# Mutating a nanobody against a SUKH-3 immunity protein

The target is a SUKH-3 immunity protein from Bacillales: MDKFSKETVRILTESGWYSGRRSDITRTSDFLQSKGYQLFPCVADVISEFGGIKYSFTRPNGDKDSFYINPEEAYGDYYEKEDFEEIEMRVNESLIAIGQARDDNMMMFMSESGKIFGEMGYYLVKFGDDIYEALDTLCLVLPGEEIE

The starting nanobody, numbered sequentially along its chain: QVQLVESGGGLVQAGGSLRLSCAVSGRTRLIQSMGWFRQAPGKEREFVATIRWSDGSTLYADSVKGRFTISRDTAKNMVFLQMNSLKIEDTALYYCAVDTLKGKLLLTDEKFVRYWGQGTQVTVSS

The two are predicted to dock like this:
Amino acid sequence: MDKFSKETVRILTESGWYSGRRSDITRTSDFLQSKGYQLFPCVADVISEFGGIKYSFTRPNGDKDSFYINPEEAYGDYYEKEDFEEIEMRVNESLIAIGQARDDNMMMFMSESGKIFGEMGYYLVKFGDDIYEALDTLCLVLPGEEIE
Amino acid sequence: QVQLVESGGGLVQAGGSLRLSCAVSGRTRLIQSMGWFRQAPGKEREFVATIRWSDGSTLYADSVKGRFTISRDTAKNMVFLQMNSLKIEDTALYYCAVDTLKGKLLLTDEKFVRYWGQGTQVTVSS
């Protein structure tokens, strides 16, 4: 109930989310295992509730923006687990990519403890300490906490 | 995962030319765009030029348009900066930069650079 702002609830509902949403995670779980991951429980929960959610919009200044939750799409046949080891060292946690943000220019990760990070080159930002805070940050177009 | 080595810097008279090169090794399949940035003494690092790896699209800082040309050799994993009509103001440490995220933006902001080279000094004398 109080996990999201009213605006975030509206956005997520428009994008296909509903309270109590659960989806089959088998395909995504198998995909991540094929990339060398052991799935974090928090990532499994996020995929189950939010997998396939995608939202695109235009900011008041005309910039395009978006986010989606779909690990298969985020990795594609392009990224491998090893590509993100440097970021893992910076946040001192194992990470799994769960989607993309910022019109597909930012990779979005969830850590083993449930934190959500965005990475664009060297630029690294924390969107929240869990997926609910992070989705609120993304939907309200708030700045995250920049990580050195 | 990606290593960048610049070369071609040096001392040159104003009005002269230099050609910088940057060789890329390691996980070169990750290259999405490459560029050049420079840092003059006492100044912040600034964007110079960028090129998209897939289609060769380019963008230049206003201060170098018409004088500098960025190019790439995708077969050799190299990027080049041809610098003509050099000015004293072009004196700086020049860095090669790479972006590895498959995205829509060209690399123009140093904040988004994934990997940097060590830099090569360009000094323009009067």

Every structure and binding effect described here is a computational prediction, not a measurement.

## Step 1: L30Y

The binder's Leu30, in CDR1, rests against the target's Tyr78 and Asp83. With tyrosine there, computed binding goes down. The ring lies against Tyr78 and Tyr79 instead, and the binder's Gln32 loses its hydrogen bond to Tyr78. The extra bulk probably displaces neighboring contacts.

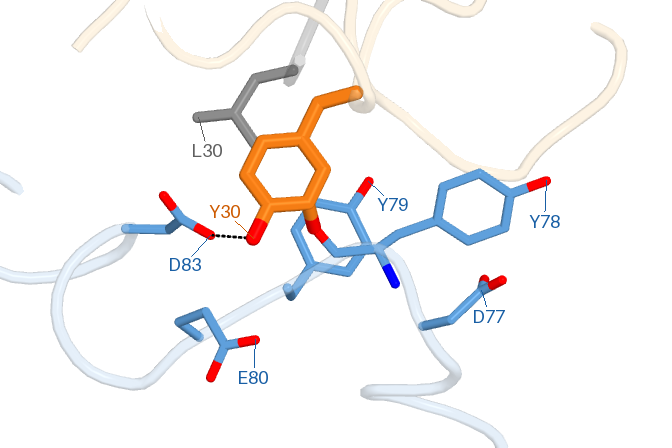
L30Y near target Tyr78, Tyr79 and Asp83, with the old side chain gray, the new one orange and target residues blue. In every panel, a dashed line is a polar contact in that particular model; some don't hold up in repeat predictions, and the text doesn't count them.

## Step 2: D99G

Asp99, in the binder's CDR3, has no lasting contact with the target. Removing its side chain is predicted to be harmless, though no improvement, so the baseline stays. Glycine makes no contact either. The binder's Arg29 loses its bonds to target Tyr78 and Asp83, but new hydrogen bonds to the backbone of Asp77, Tyr78 and Asp104 may compensate.

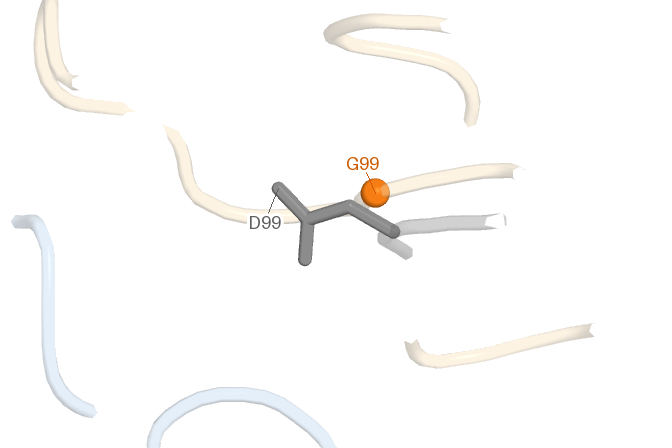
D99G, with no target residue close enough to draw.

## Step 3: I31P

The binder's Ile31 only grazes the target's Tyr78. Proline in its place is predicted to be harmful. It makes no stable contact, and nearby Arg29 loses its hydrogen bonds and salt bridge. Proline restricts the backbone, so it probably reshapes CDR1.

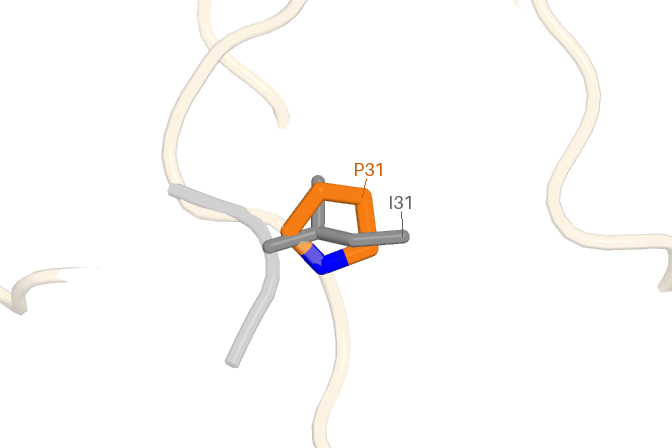
I31P, with the old binder laid onto the new pose and no target residue close enough to draw.

## Step 4: R29F

The binder's Arg29 forms a salt bridge with Asp83, on a target helix, and hydrogen-bonds with Tyr78, in a loop. Computed binding goes down with phenylalanine, and no reliable pose emerges. An uncharged ring cannot replace arginine's polar side-chain bonds, which likely help anchor CDR1.

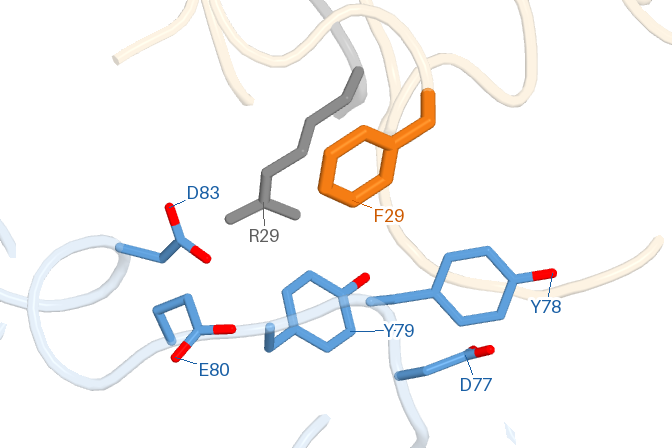
R29F beside target Tyr78, Glu80 and Asp83.

## Step 5: R27K

Arg27, also in CDR1, leans on the target's Glu82 and forms a salt bridge with Asp83. Lysine is predicted to be helpful, and R27K enters the baseline. The salt bridge survives while the Glu82 contact goes. A positive charge seems sufficient by this acidic patch, but the contacts do not explain the gain.

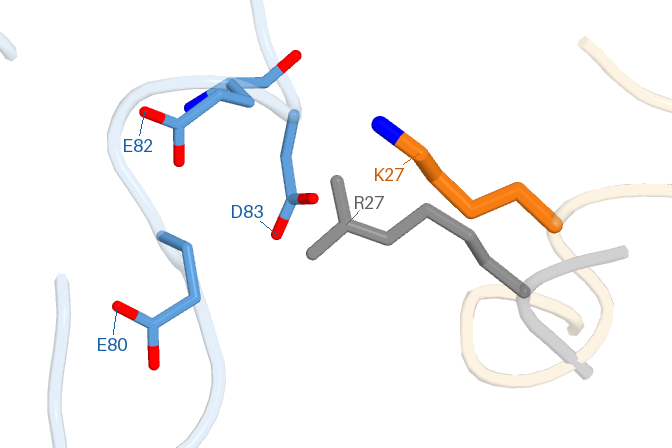
R27K near target Glu80, Glu82 and Asp83.

## Step 6: R29K

Lysine now replaces the binder's Arg29, which still links the target's Tyr78 and Asp83. Computed binding goes down sharply, and the complex cannot be modelled with confidence. Charge alone is evidently insufficient here. Arginine's broad guanidinium group can probably bridge both partners in a way that lysine's single amine cannot.

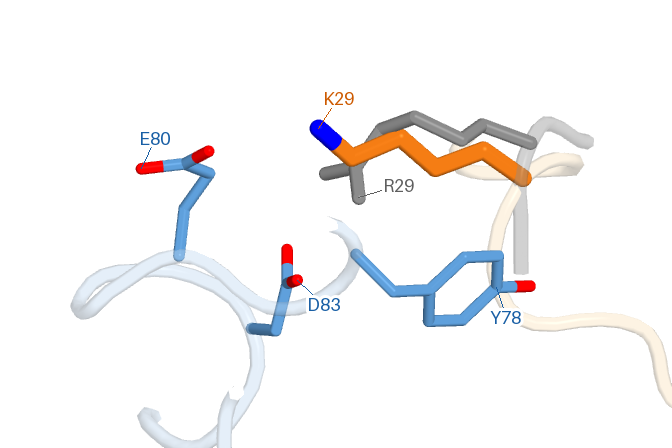
R29K laid onto the earlier design's pose, near target Tyr78, Glu80 and Asp83.

## Step 7: L105G

The binder's Leu105, in CDR3, lies against Asn105 on a target strand and hydrogen-bonds to it through its own backbone. Glycine is predicted to be very harmful. It only brushes Asn105, and the hydrogen bond is gone. Leucine probably both fills space and steadies the backbone for that bond.

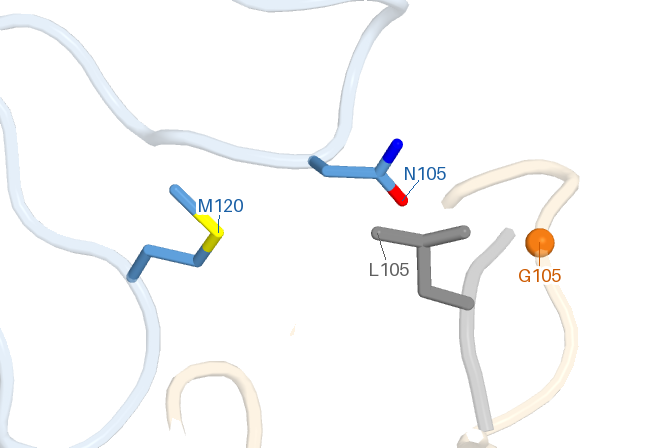
L105G beside target Asn105 and Met120.

## Step 8: D99S

In this baseline, the binder's Asp99 makes only glancing contact with the target's Gly121. Serine brings a large drop in computed binding and leaves the pose uncertain. The contacts do not explain this, especially as glycine was tolerated on the earlier baseline. An effect on the shape of CDR3 is possible.

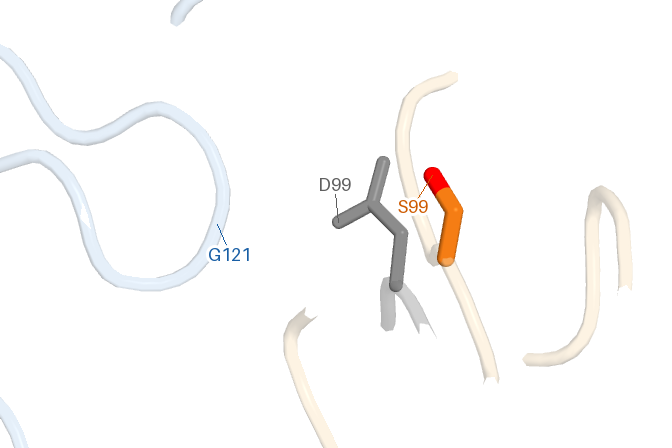
D99S near target Gly121.

## Step 9: Y115W

The binder's Tyr115, at the end of CDR3, sits against Glu86 on the target helix and hydrogen-bonds to it. With tryptophan, computed binding goes down steeply and no dependable pose is found. The larger ring lacks tyrosine's hydroxyl and probably cannot meet the carboxylate in the same geometry.

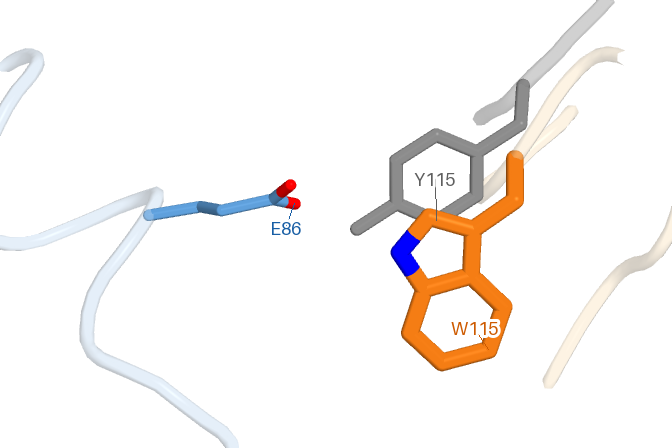
Y115W beside target Glu86.

## Step 10: K111N

Lys111 of CDR3 lies along the target's Tyr123 and forms a salt bridge with Glu146. The change to asparagine is predicted to be harmful. Both contacts disappear, leaving a light touch on Met120 and Gly121. Being short and neutral, asparagine presumably offers neither the reach nor the charge.

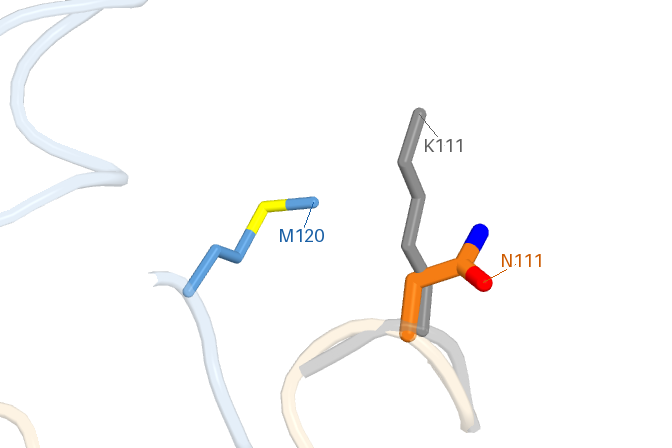
K111N near target Met120, with the old binder laid onto the new pose.

## Step 11: L101I

The binder's Leu101 nestles against the target's Tyr79, Met107 and Glu119. Computed binding goes up with isoleucine, so L101I joins R27K in the baseline. Ile101 keeps only the Met107 contact, while the binder's Leu30 gains a backbone hydrogen bond to Tyr78. Isoleucine branches closer to the backbone and may settle the loop more favorably.

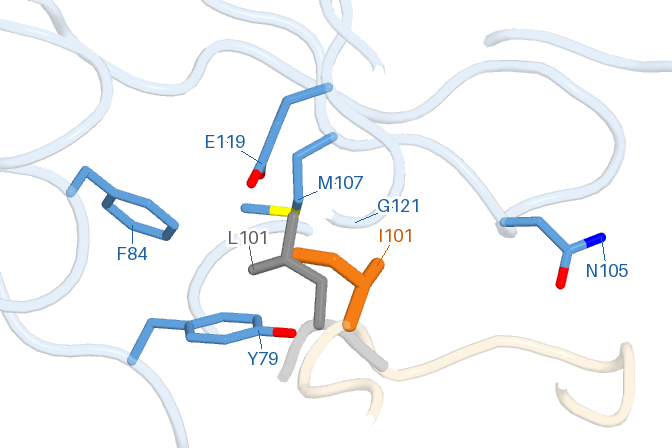
L101I among target Tyr79, Asn105, Met107, Glu119 and Gly121.

## Step 12: T100D

The backbone of the binder's Thr100 hydrogen-bonds to the target's Tyr79. Aspartate is predicted to be helpful, and T100D is carried forward too. Asp100 only skims Tyr79 and Gly121, but neighboring Ile101 moves from Met107 onto the target's Asn105, Met120 and Gly121. The gain probably comes from this repacking, which would have to outweigh the backbone bonds to Tyr79 lost by binder residues 100 and 102.

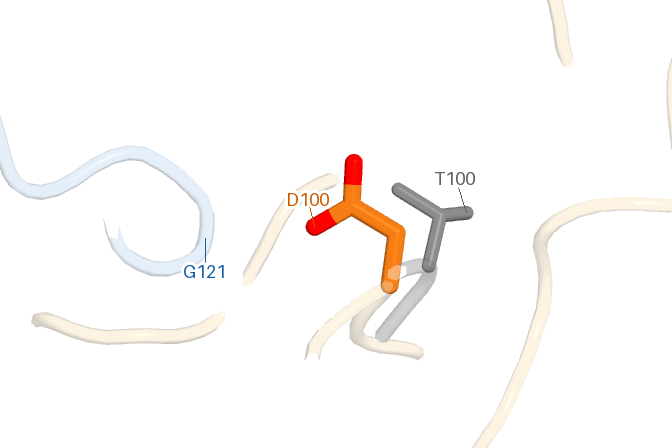
T100D near target Gly121.

## Step 13: G103S

Gly103, in CDR3, lightly touches the target's Asp104 and Asn105. On changing it to serine, computed binding goes down a long way. Ser103 gains a hydrogen bond to Asn105, but the binder's Ile101 loses its hold on Asn105, Met120 and Gly121. The loop may need glycine's small size or backbone freedom, and a new hydrogen bond need not repay lost packing.

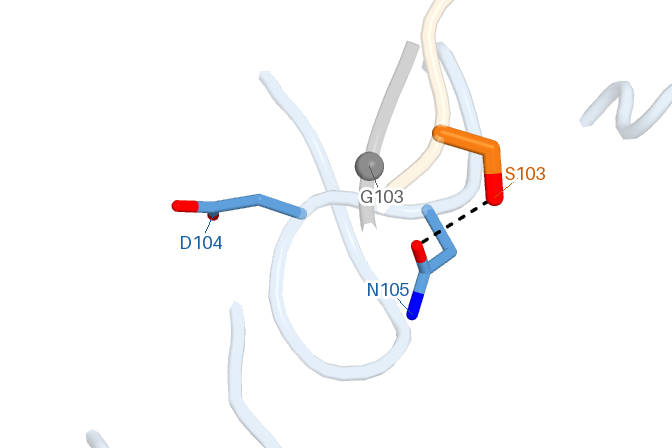
G103S beside target Asp104 and Asn105.

## Step 14: I101P

The binder's Ile101 fits against the target's Asn105, Met120 and Gly121. Proline is predicted to be strongly harmful, and the model finds no trustworthy pose. Leucine and isoleucine both project a hydrophobic side chain here, whereas proline's ring probably fills the space poorly and distorts the loop.

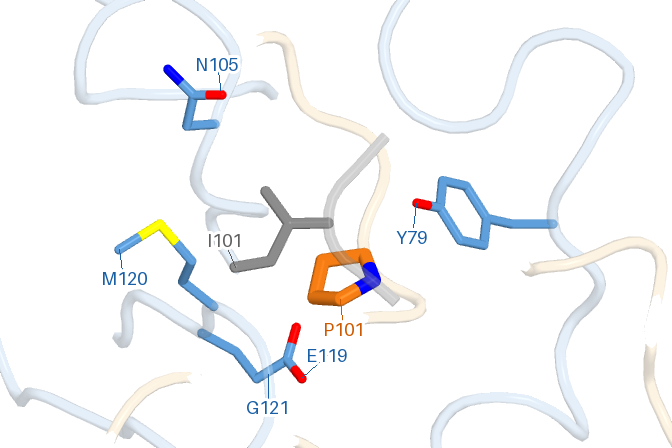
I101P among target Tyr79, Asn105, Glu119, Met120 and Gly121.

## Step 15: R29K

Lysine is tried at binder position 29 on the current baseline, where arginine retains its bonds to the target's Tyr78 and Asp83. Again, computed binding goes down sharply. The pose shifts, Lys29 merely rests on Tyr78, and the binder's Gln32 loses its hydrogen bond to that residue. New hydrogen bonds from CDR3 do not make up the loss, which again suggests that arginine holds CDR1 in place.

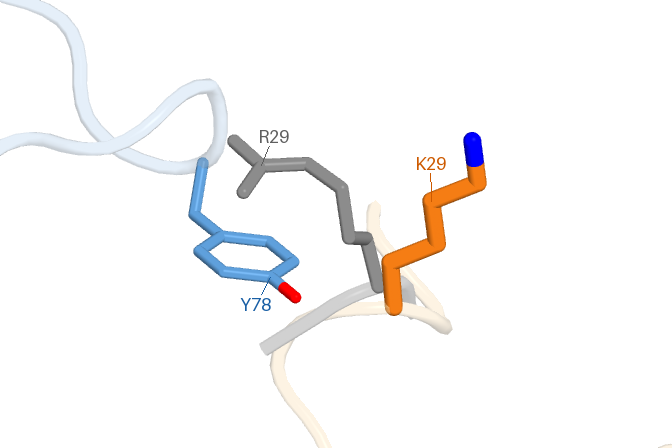
R29K near target Tyr78, with the old binder laid onto the new pose.

## What the target wants from a binder

The best design carries R27K/T100D/L101I. Its modelled interface is confident, and its predicted binding is far better than that of the starting nanobody.

Its sequence is: QVQLVESGGGLVQAGGSLRLSCAVSGKTRLIQSMGWFRQAPGKEREFVATIRWSDGSTLYADSVKGRFTISRDTAKNMVFLQMNSLKIEDTALYYCAVDDIKGKLLLTDEKFVRYWGQGTQVTVSS

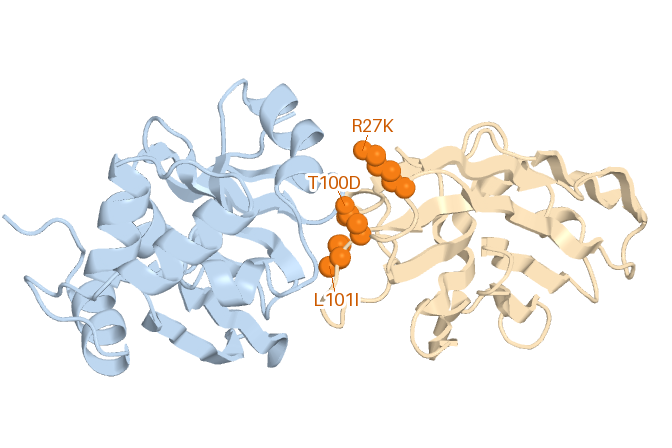
The final complex, with the target pale blue, the binder pale orange and the mutated side chains as orange spheres.

In CDR1, the predictions favor arginine at 29 to link the target's Tyr78 and Asp83, leucine over tyrosine at 30, and lysine over arginine at 27. The binder's Gln32 adds a hydrogen bond to Tyr78, though it was never varied.

In CDR3, they favor hydrophobic side chains against the target's Asn105 and Met120, supplied by Ile101 and Leu105, with aspartate at 100 and glycine at 103 apparently helping to position the loop. Long, positive Lys111 suits the area around target Tyr123, and Tyr115 offers a hydrogen bond to Glu86. Two untested binder residues also carry the modelled interface: Phe112 covers Met120 and Tyr123, and Arg114 forms salt bridges with Glu86 and Glu119, despite lying near the like-charged Arg90.

The predictions argue against proline at 31 or 101, bigger rings at 30 or 115, serine at 99 or 103, and shortening the side chain at 105 or 111. Chemical similarity is an unreliable guide, since the same arginine-to-lysine mutation is predicted to be helpful at 27 and very harmful at 29.